Q: The target is an ester cyclase from Halobacteria: MASASTTRANKELVRRFANEFVNESNYDTAREFLDVDIIDSTPLGETTGREAVVETTKELRTAFPDFVVTPEETVAEKDTVVVRMTQRGTHEGVFMGHEASGNAFEIEAMAFLRLEDGKIAERRVRPDVLGMLRQLGITTLPIA

The starting design is a 74-residue minibinder: DEDEDEDEDEDEDDLDKPKDFFEYAYLLQKQLLLELLKEAKEKNYKKALIKIAQNQLNIDIKTYEEYKKKKKKK

Co-folded model of the target and the binder:
């Protein structure tokens, strides 16, 4: 049965994605890790497509140049990997319409990733949003 | 002695009409995590996977409860 070797490969792929694409900002690796039609879901909404993930990741890196994810626990089963992680960054660019505050954040988050044919086909990121907003000092959305 | 928890019930009755931005963020994230947990249980994922999602939900609940306590005591 190939499922055990598949779950090991899926965990390794997600680990490399977090390191190479996310932490090291190697966006040229997007074609290696992401399905062309990946469905990506965060509390801010859902996007479809590899190019959208690249663009939103670039925007995040601009807002938080030191952004980093640190996987703390990884479970793989069937075609799915779930990661518990710590996310950190310093607010040094525009984020959610708010100018850089210089405030730092460090939060717990989790991600649910479904893989197909050795690529991430779906990602659901569920961070501690309230904790992040409080640490950054964001209490409202900007209005015009 | 059991009469000390009446204030908590009123805040929970307003879950579909949040009173501020933090409550909105909490309710949205809670809904997303509950949907994920329901899906994971229906597909019979292992308890280790479900525990990670449950842990994140517990963090969000605890953070919001602390926010409510400070708001209530001012």
């Amino acid at each position: 049965m190939a499922s055990a070797s598949t779950t090991r490969a899926n965990k390794e792929l997600v680990r490399r994605f977090a390191n190479e694409f996310v932490n090291e900002s190697n966006y040229d690796t997007a074609r290696e890790f992401l399905d062309v039609d990946i469905i990506d879901s965060t509390p801010l909404g859902e996007t479809t497509g590899r190019e959208a993930v690249v663009e939103t990741t670039k925007e995040l890196r601009t807002a938080f140049p030191d952004f980093v994810v640190t996987p703390e626990e990884t479970v793989a089963e069937k075609d799915t990997v779930v990661v518990r992680m710590t996310q950190r960054g310093t607010h040094e660019g525009v984020f959610m319409g708010h100018e850089a505050s210089g405030n730092a954040f460090e939060i717990e988050a989790m991600a649910f990733l479904r893989l197909e044919d050795g690529k991430i086909a779906e990602r659901r990121v569920r961070p501690d949003v309230l904790g992040m907003l409080r640490q950054l000092g964001i209490t409202t959305l900007p209005i015009a | 002695d059991e009469d000390e928890d009446e204030d908590e019930d009123e805040d929970e009755d307003d879950l579909d009409k949040p009173k501020d931005f933090f409550e909105y963020a909490y309710l949205l994230q809670k809904q997303l995590l509950l949907e994920l947990l329901k899906e994971a249980k229906e597909k019979n994922y292992k308890k280790a996977l479900i525990k990670i999602a449950q842990n994140q939900l517990n963090i969000d609940i605890k953070t919001y409860e602390e926010y409510k306590k400070k708001k209530k005591k001012k």

Where do they meet?

A: Two binder helices and their connecting loop lie across the target's strands, a helix and nearby loops. The target offers nonpolar patches around V82 and M110 and around L130 and L133, bordered by charged residues such as E77, R124 and R126. All structures and outcomes here are computed predictions, not measurements.

Q: That design is our parent until a mutant beats it. Binder F21, in the first helix, touches target L133, T139 and L141; binder I52, in the second, touches target E73, V75, V82, R84 and M110. Does binding get worse or better with F21L plus I52M?

A: Much worse, the prediction says. No reliable binding arrangement emerges. Flexible methionine may fit the strand surface less well than branched isoleucine, but either change could be responsible.

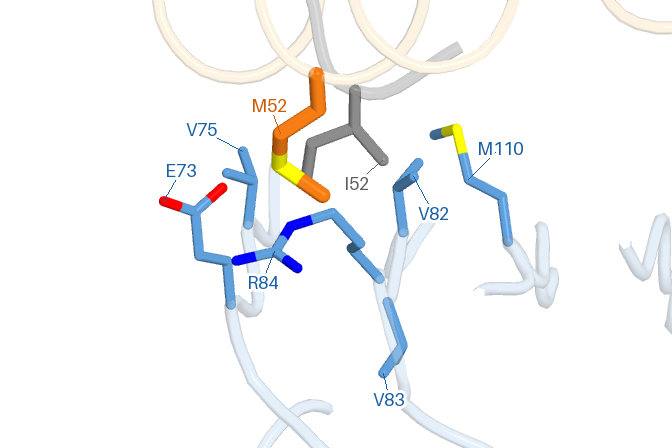
I52M by target E73, V75, V82, R84 and M110, with the old side chain gray, the new orange and target residues blue. Dashes in these pictures mark polar contacts in a single prediction; the text goes by what most predictions agree on, which may be fewer bonds.

Q: Binder L33, in the first helix, rests against target R126. L33I together with F21Y would impair recognition. True?

A: Not true; predicted recognition stays about steady, and the parent is kept. I33 still meets target R126, while Y21 retains only target L141. The other contacts of F21 may therefore matter little.

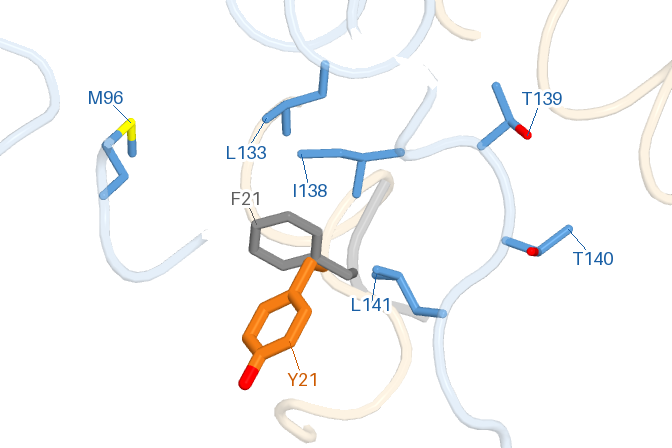
F21Y near target L133, T139 and L141.

Q: Binder Q56, in the second helix, hydrogen-bonds to the target's E108 backbone and lies against its A109 and M110. What is the expected outcome of Q56N?

A: Probably greatly diminished binding, with no dependable placement in the model. Asparagine keeps the amide but is one carbon shorter, so it may fail to reach the strand's backbone.

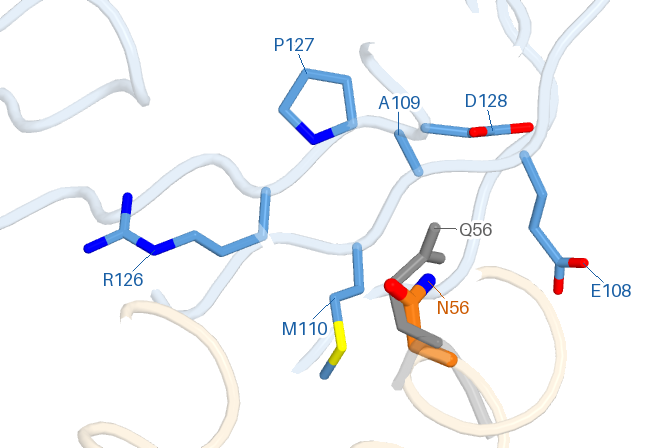
Q56N beside target E108, A109 and M110.

Q: One turn along, binder I59 touches target E108 and D128. Is binding worse or better with I59N?

A: Most likely far worse; the model cannot place the binder with confidence. Although both neighbors are acidic, their side-chain carbons may suit a nonpolar partner better than an amide that must shed water.

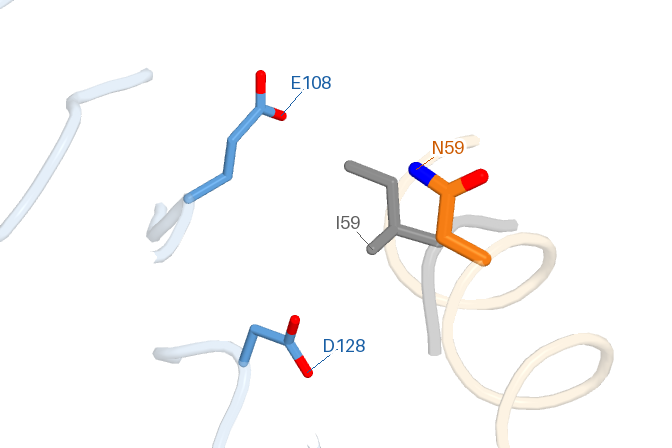
I59N with target E108 and D128.

Q: Loop residue K46 of the binder leans on target E77 and hydrogen-bonds to it through its own backbone. K46R would impair recognition. True?

A: Not true; recognition is predicted to hold steady, so the change is not kept. Arginine preserves both contacts and adds a salt bridge to target E77, perhaps too exposed to water to add much.

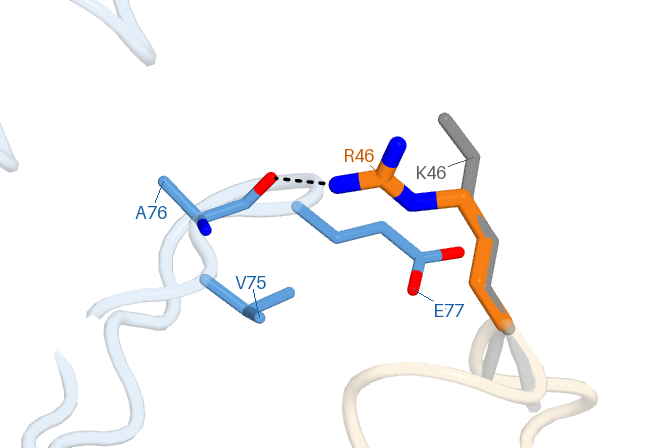
K46R near target V75, A76 and E77.

Q: Binder E39, in the first helix, forms a salt bridge with target R124. What is expected of E39V?

A: Sharply diminished predicted binding, without a convincing complex. Valine is short and uncharged, so losing the salt bridge is a plausible cause. It also tends to suit helices less well.

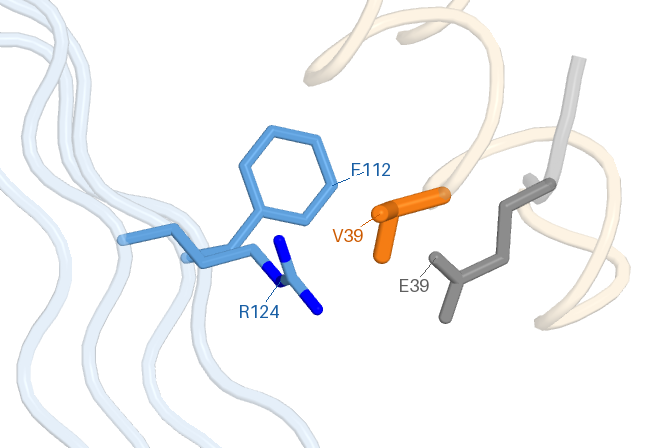
E39V beside target F112 and R124.

Q: Binder F22, in the first helix, sits against target L130, L133, R134 and T139, while binder A53, in the second, just grazes target M110. Worse or better with F22N and A53L?

A: Far worse, by prediction, and the binder's position becomes uncertain. Asparagine may leave the nonpolar patch poorly covered, or leucine may crowd the strand; this pair cannot separate the two.

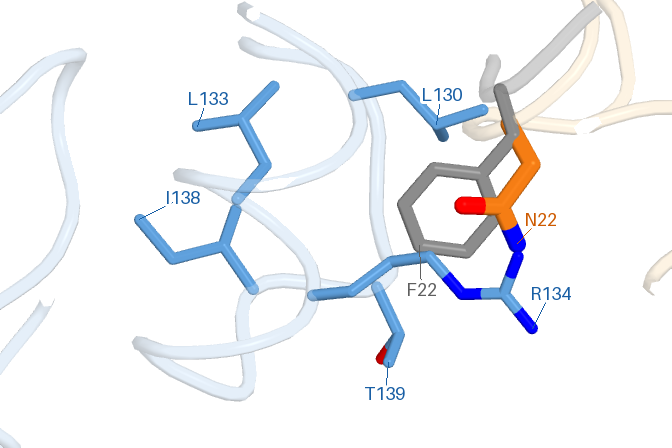
F22N among target L130, L133, R134 and T139.

Q: Binder Q29, in the first helix, touches target R126 and hydrogen-bonds to the backbone of target P127. Q29L would impair recognition. True?

A: True, modelled recognition is severely impaired, leaving no trustworthy contacts to inspect. A spot beside an arginine and open backbone groups probably prefers a polar side chain.

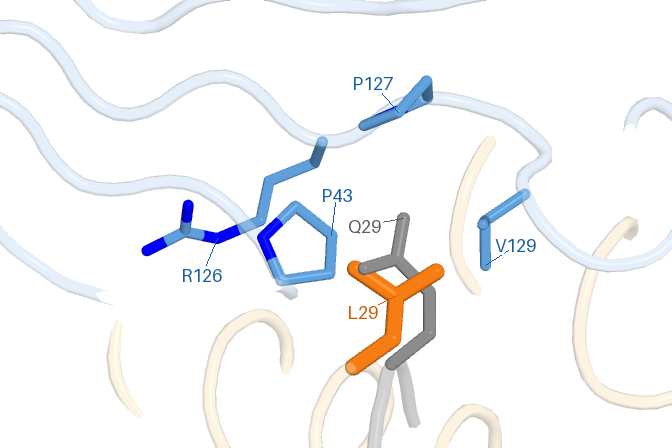
Q29L near target P43, R126 and P127.

Q: Binder Y67, late in the second helix, only brushes target R134. What is the expected outcome of Y67D?

A: Probably diminished binding in the model, despite a new salt bridge to target R134. The binder shifts: its F21 gains target I138, its A25 gains target L130, its Q29 trades target R126 and P127 for a hydrogen bond to target D128, and its K46 stops leaning on target E77. The rearrangement may cost more than the charge pair returns.

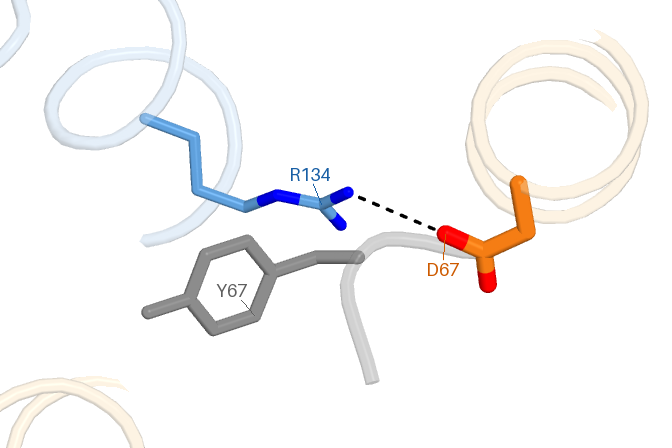
Y67D and target R134, with the old binder overlaid on the new pose.

Q: Binder Y64, in the second helix, touches target L130. Is binding worse or better with Y64L plus E39Q, at the salt bridge to target R124?

A: Much worse, most likely, as no credible complex is predicted. Glutamine has roughly glutamate's shape without its charge, which fits a need for the salt bridge, though losing the tyrosine ring could also contribute.

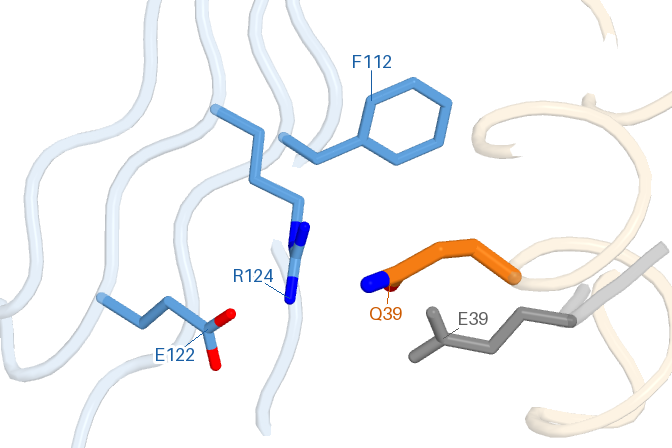
E39Q by target F112, E122 and R124.

Q: Binder A48, early in the second helix, touches target V75, and binder F21 still covers target L133, T139 and L141. F21A with A48S would impair recognition. True?

A: Not true; predicted recognition improves, and this mutant becomes the parent. A21 keeps target L141, S48 only skims target V75, and binder L49 now reaches that valine. Less bulk at 21 may let the helices settle differently, but neither change can be credited alone.

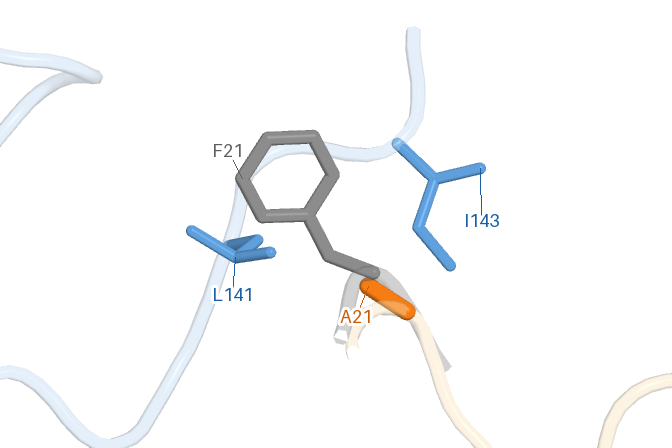
F21A near target L141 and I143, with the old binder overlaid on the new pose.

Q: In this parent, Q56 touches target A109, M110 and R126, hydrogen-bonding to the backbone of the latter two. What is expected of Q56Y together with S48F, beside target V75?

A: Probably much weaker binding, with no settled arrangement in the prediction. Either ring could be too bulky, and tyrosine is unlikely to reproduce the way glutamine bonds to the backbone.

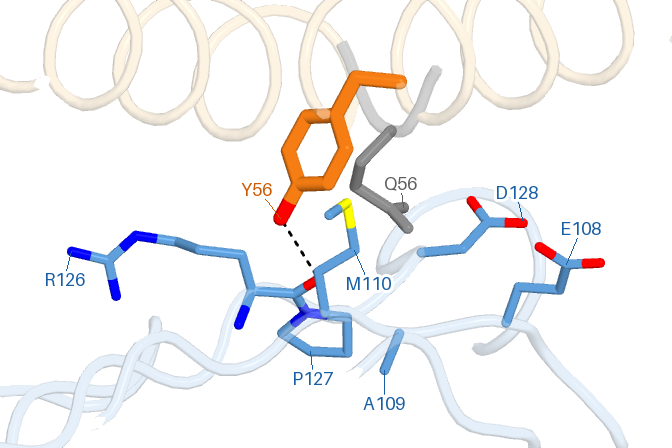
Q56Y among target A109, M110 and R126.

Q: Binder Y45, in the loop, lies against target E77 and T80 and hydrogen-bonds to the threonine. Worse or better with Y45L?

A: Worse, according to the prediction. Leucine touches both residues but cannot make the hydrogen bond, and binder I59 loses target D128. The tyrosine hydroxyl may help hold the loop in position.

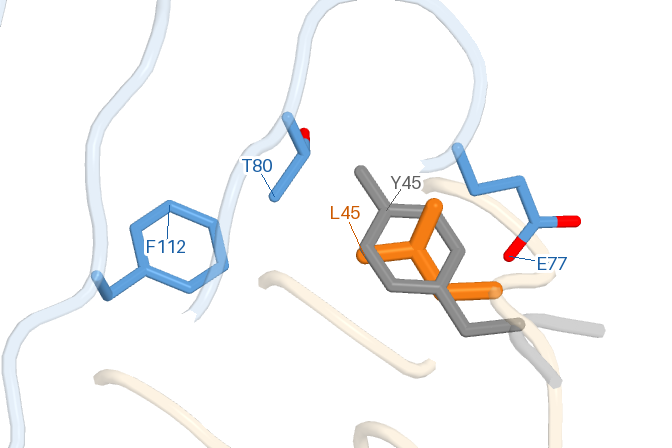
Y45L beside target E77, T80 and F112.

Q: Binder F22 now contacts target L130, L133 and the stretch from I138 to L141. F22Y would impair recognition. True?

A: Not true; recognition is expected to improve, making this the new parent. Y22 gives up target T140 and L141, gains target R134 and hydrogen-bonds to the backbone of target I138. Elsewhere, binder Y45 gains target K78 and binder Y67 gains target R134, while binder L49 loses target V75. The hydroxyl probably anchors a ring that still covers the nonpolar patch.

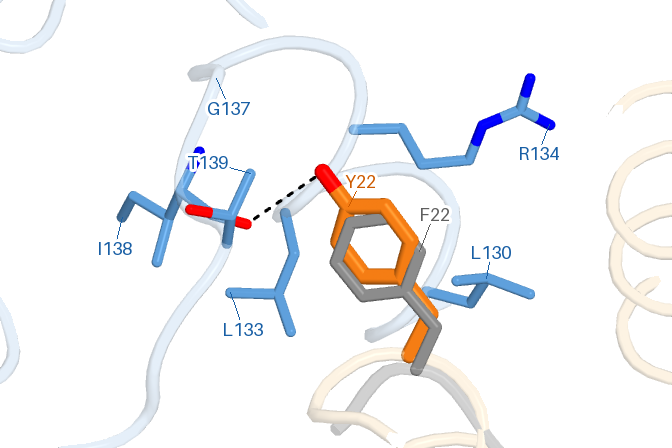
F22Y among target L130, L133, R134 and I138, with the old binder overlaid on the new pose.

Q: Binder L49, in the second helix, rests on target V82. What is the expected outcome of L49A?

A: Essentially unchanged predicted binding, so the parent stays. Alanine touches target V75 and V82; binder I52 loses target V75, and binder Q56 gains target E108. Leucine's bulk seems dispensable here.

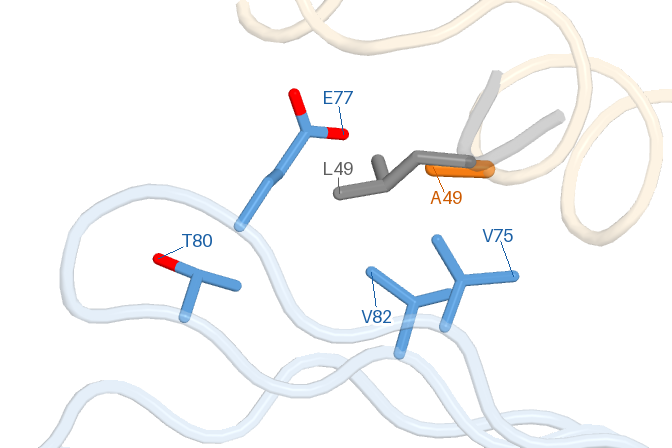
L49A near target V75, E77, T80 and V82.

Q: Binder Q29 now lies against target R126 and hydrogen-bonds to the target backbone at R126 and P127, while binder I59 touches target E108. Worse or better with Q29E and I59V?

A: Better, the model suggests, and both changes pass into the parent. E29 touches target R126 and P127 without those hydrogen bonds, and V59 meets target E108 and D128. Glutamate may benefit from the nearby arginine's charge, though no salt bridge appears, and valine stays branched and nonpolar. The contacts do not reveal which change helps.

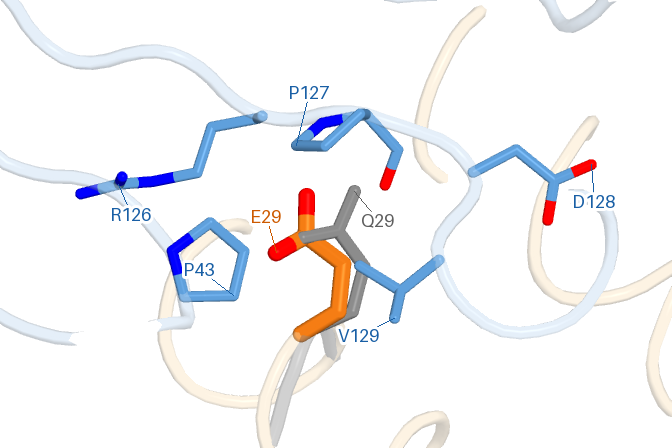
Q29E by target P43, R126 and P127.

Q: Binder N55, in the second helix, scarcely reaches target R84. N55H would impair recognition. True?

A: Not true; computed recognition stays about level, and the change is not adopted. Histidine settles against target R84 and hydrogen-bonds to target E108. Why these added contacts bring no clear gain is unexplained.

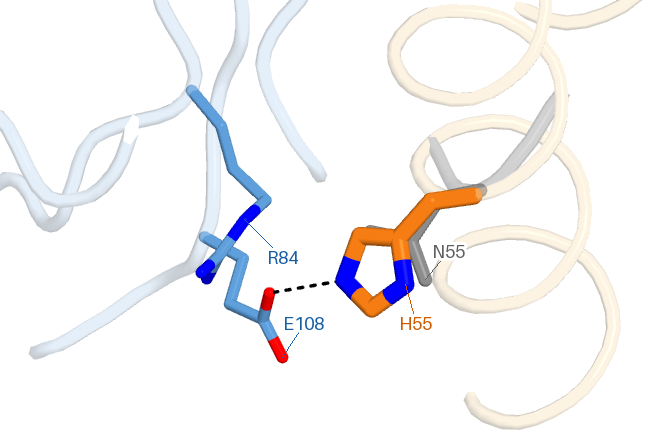
N55H with target R84 and E108.

Q: Which design comes out best overall?

A: The one carrying F21A, F22Y, Q29E, A48S and I59V. It is predicted to bind far better than the starting design, with a confidently modelled interface. Its sequence is: DEDEDEDEDEDEDDLDKPKDAYEYAYLLEKQLLLELLKEAKEKNYKKSLIKIAQNQLNVDIKTYEEYKKKKKKK

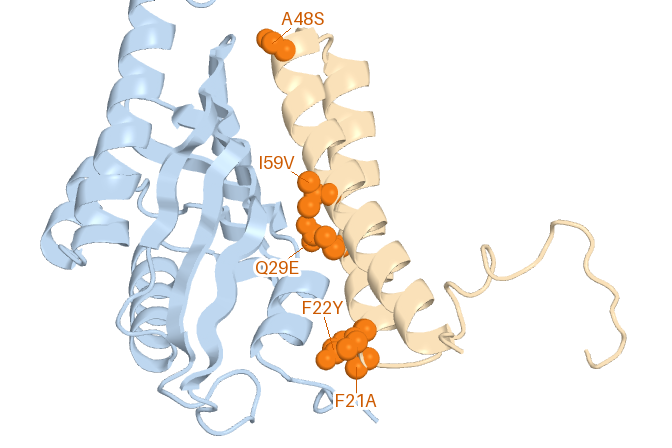
The final complex, with the target pale blue, the binder pale orange and side chains that differ from the start as orange spheres.

Q: What does this target want from a binder?

A: In the binder's first helix, the predictions favor tyrosine at 22, covering target L130 and L133 while bonding to the target's I138 backbone. They favor glutamate or glutamine over leucine at 29, and glutamate at 39, opposite target R124. In the loop, they prefer tyrosine at 45, bonded to target T80. In the second helix, they favor glutamine at 56, long enough to reach the strand backbone, and a branched nonpolar residue at 59. Binder L32, L36 and I52 also cover the target's central surface, although no single change isolates their worth.

Binder positions 21 and 49 can be small in the models, but shortening Q56, putting asparagine at 59 or removing the charge at 39 is disfavored. So is adding rings at 48 and 56 together. Extra contacts alone are a poor guide: new salt bridges from 46 and 67, and a new hydrogen bond from 55, bring no predicted benefit.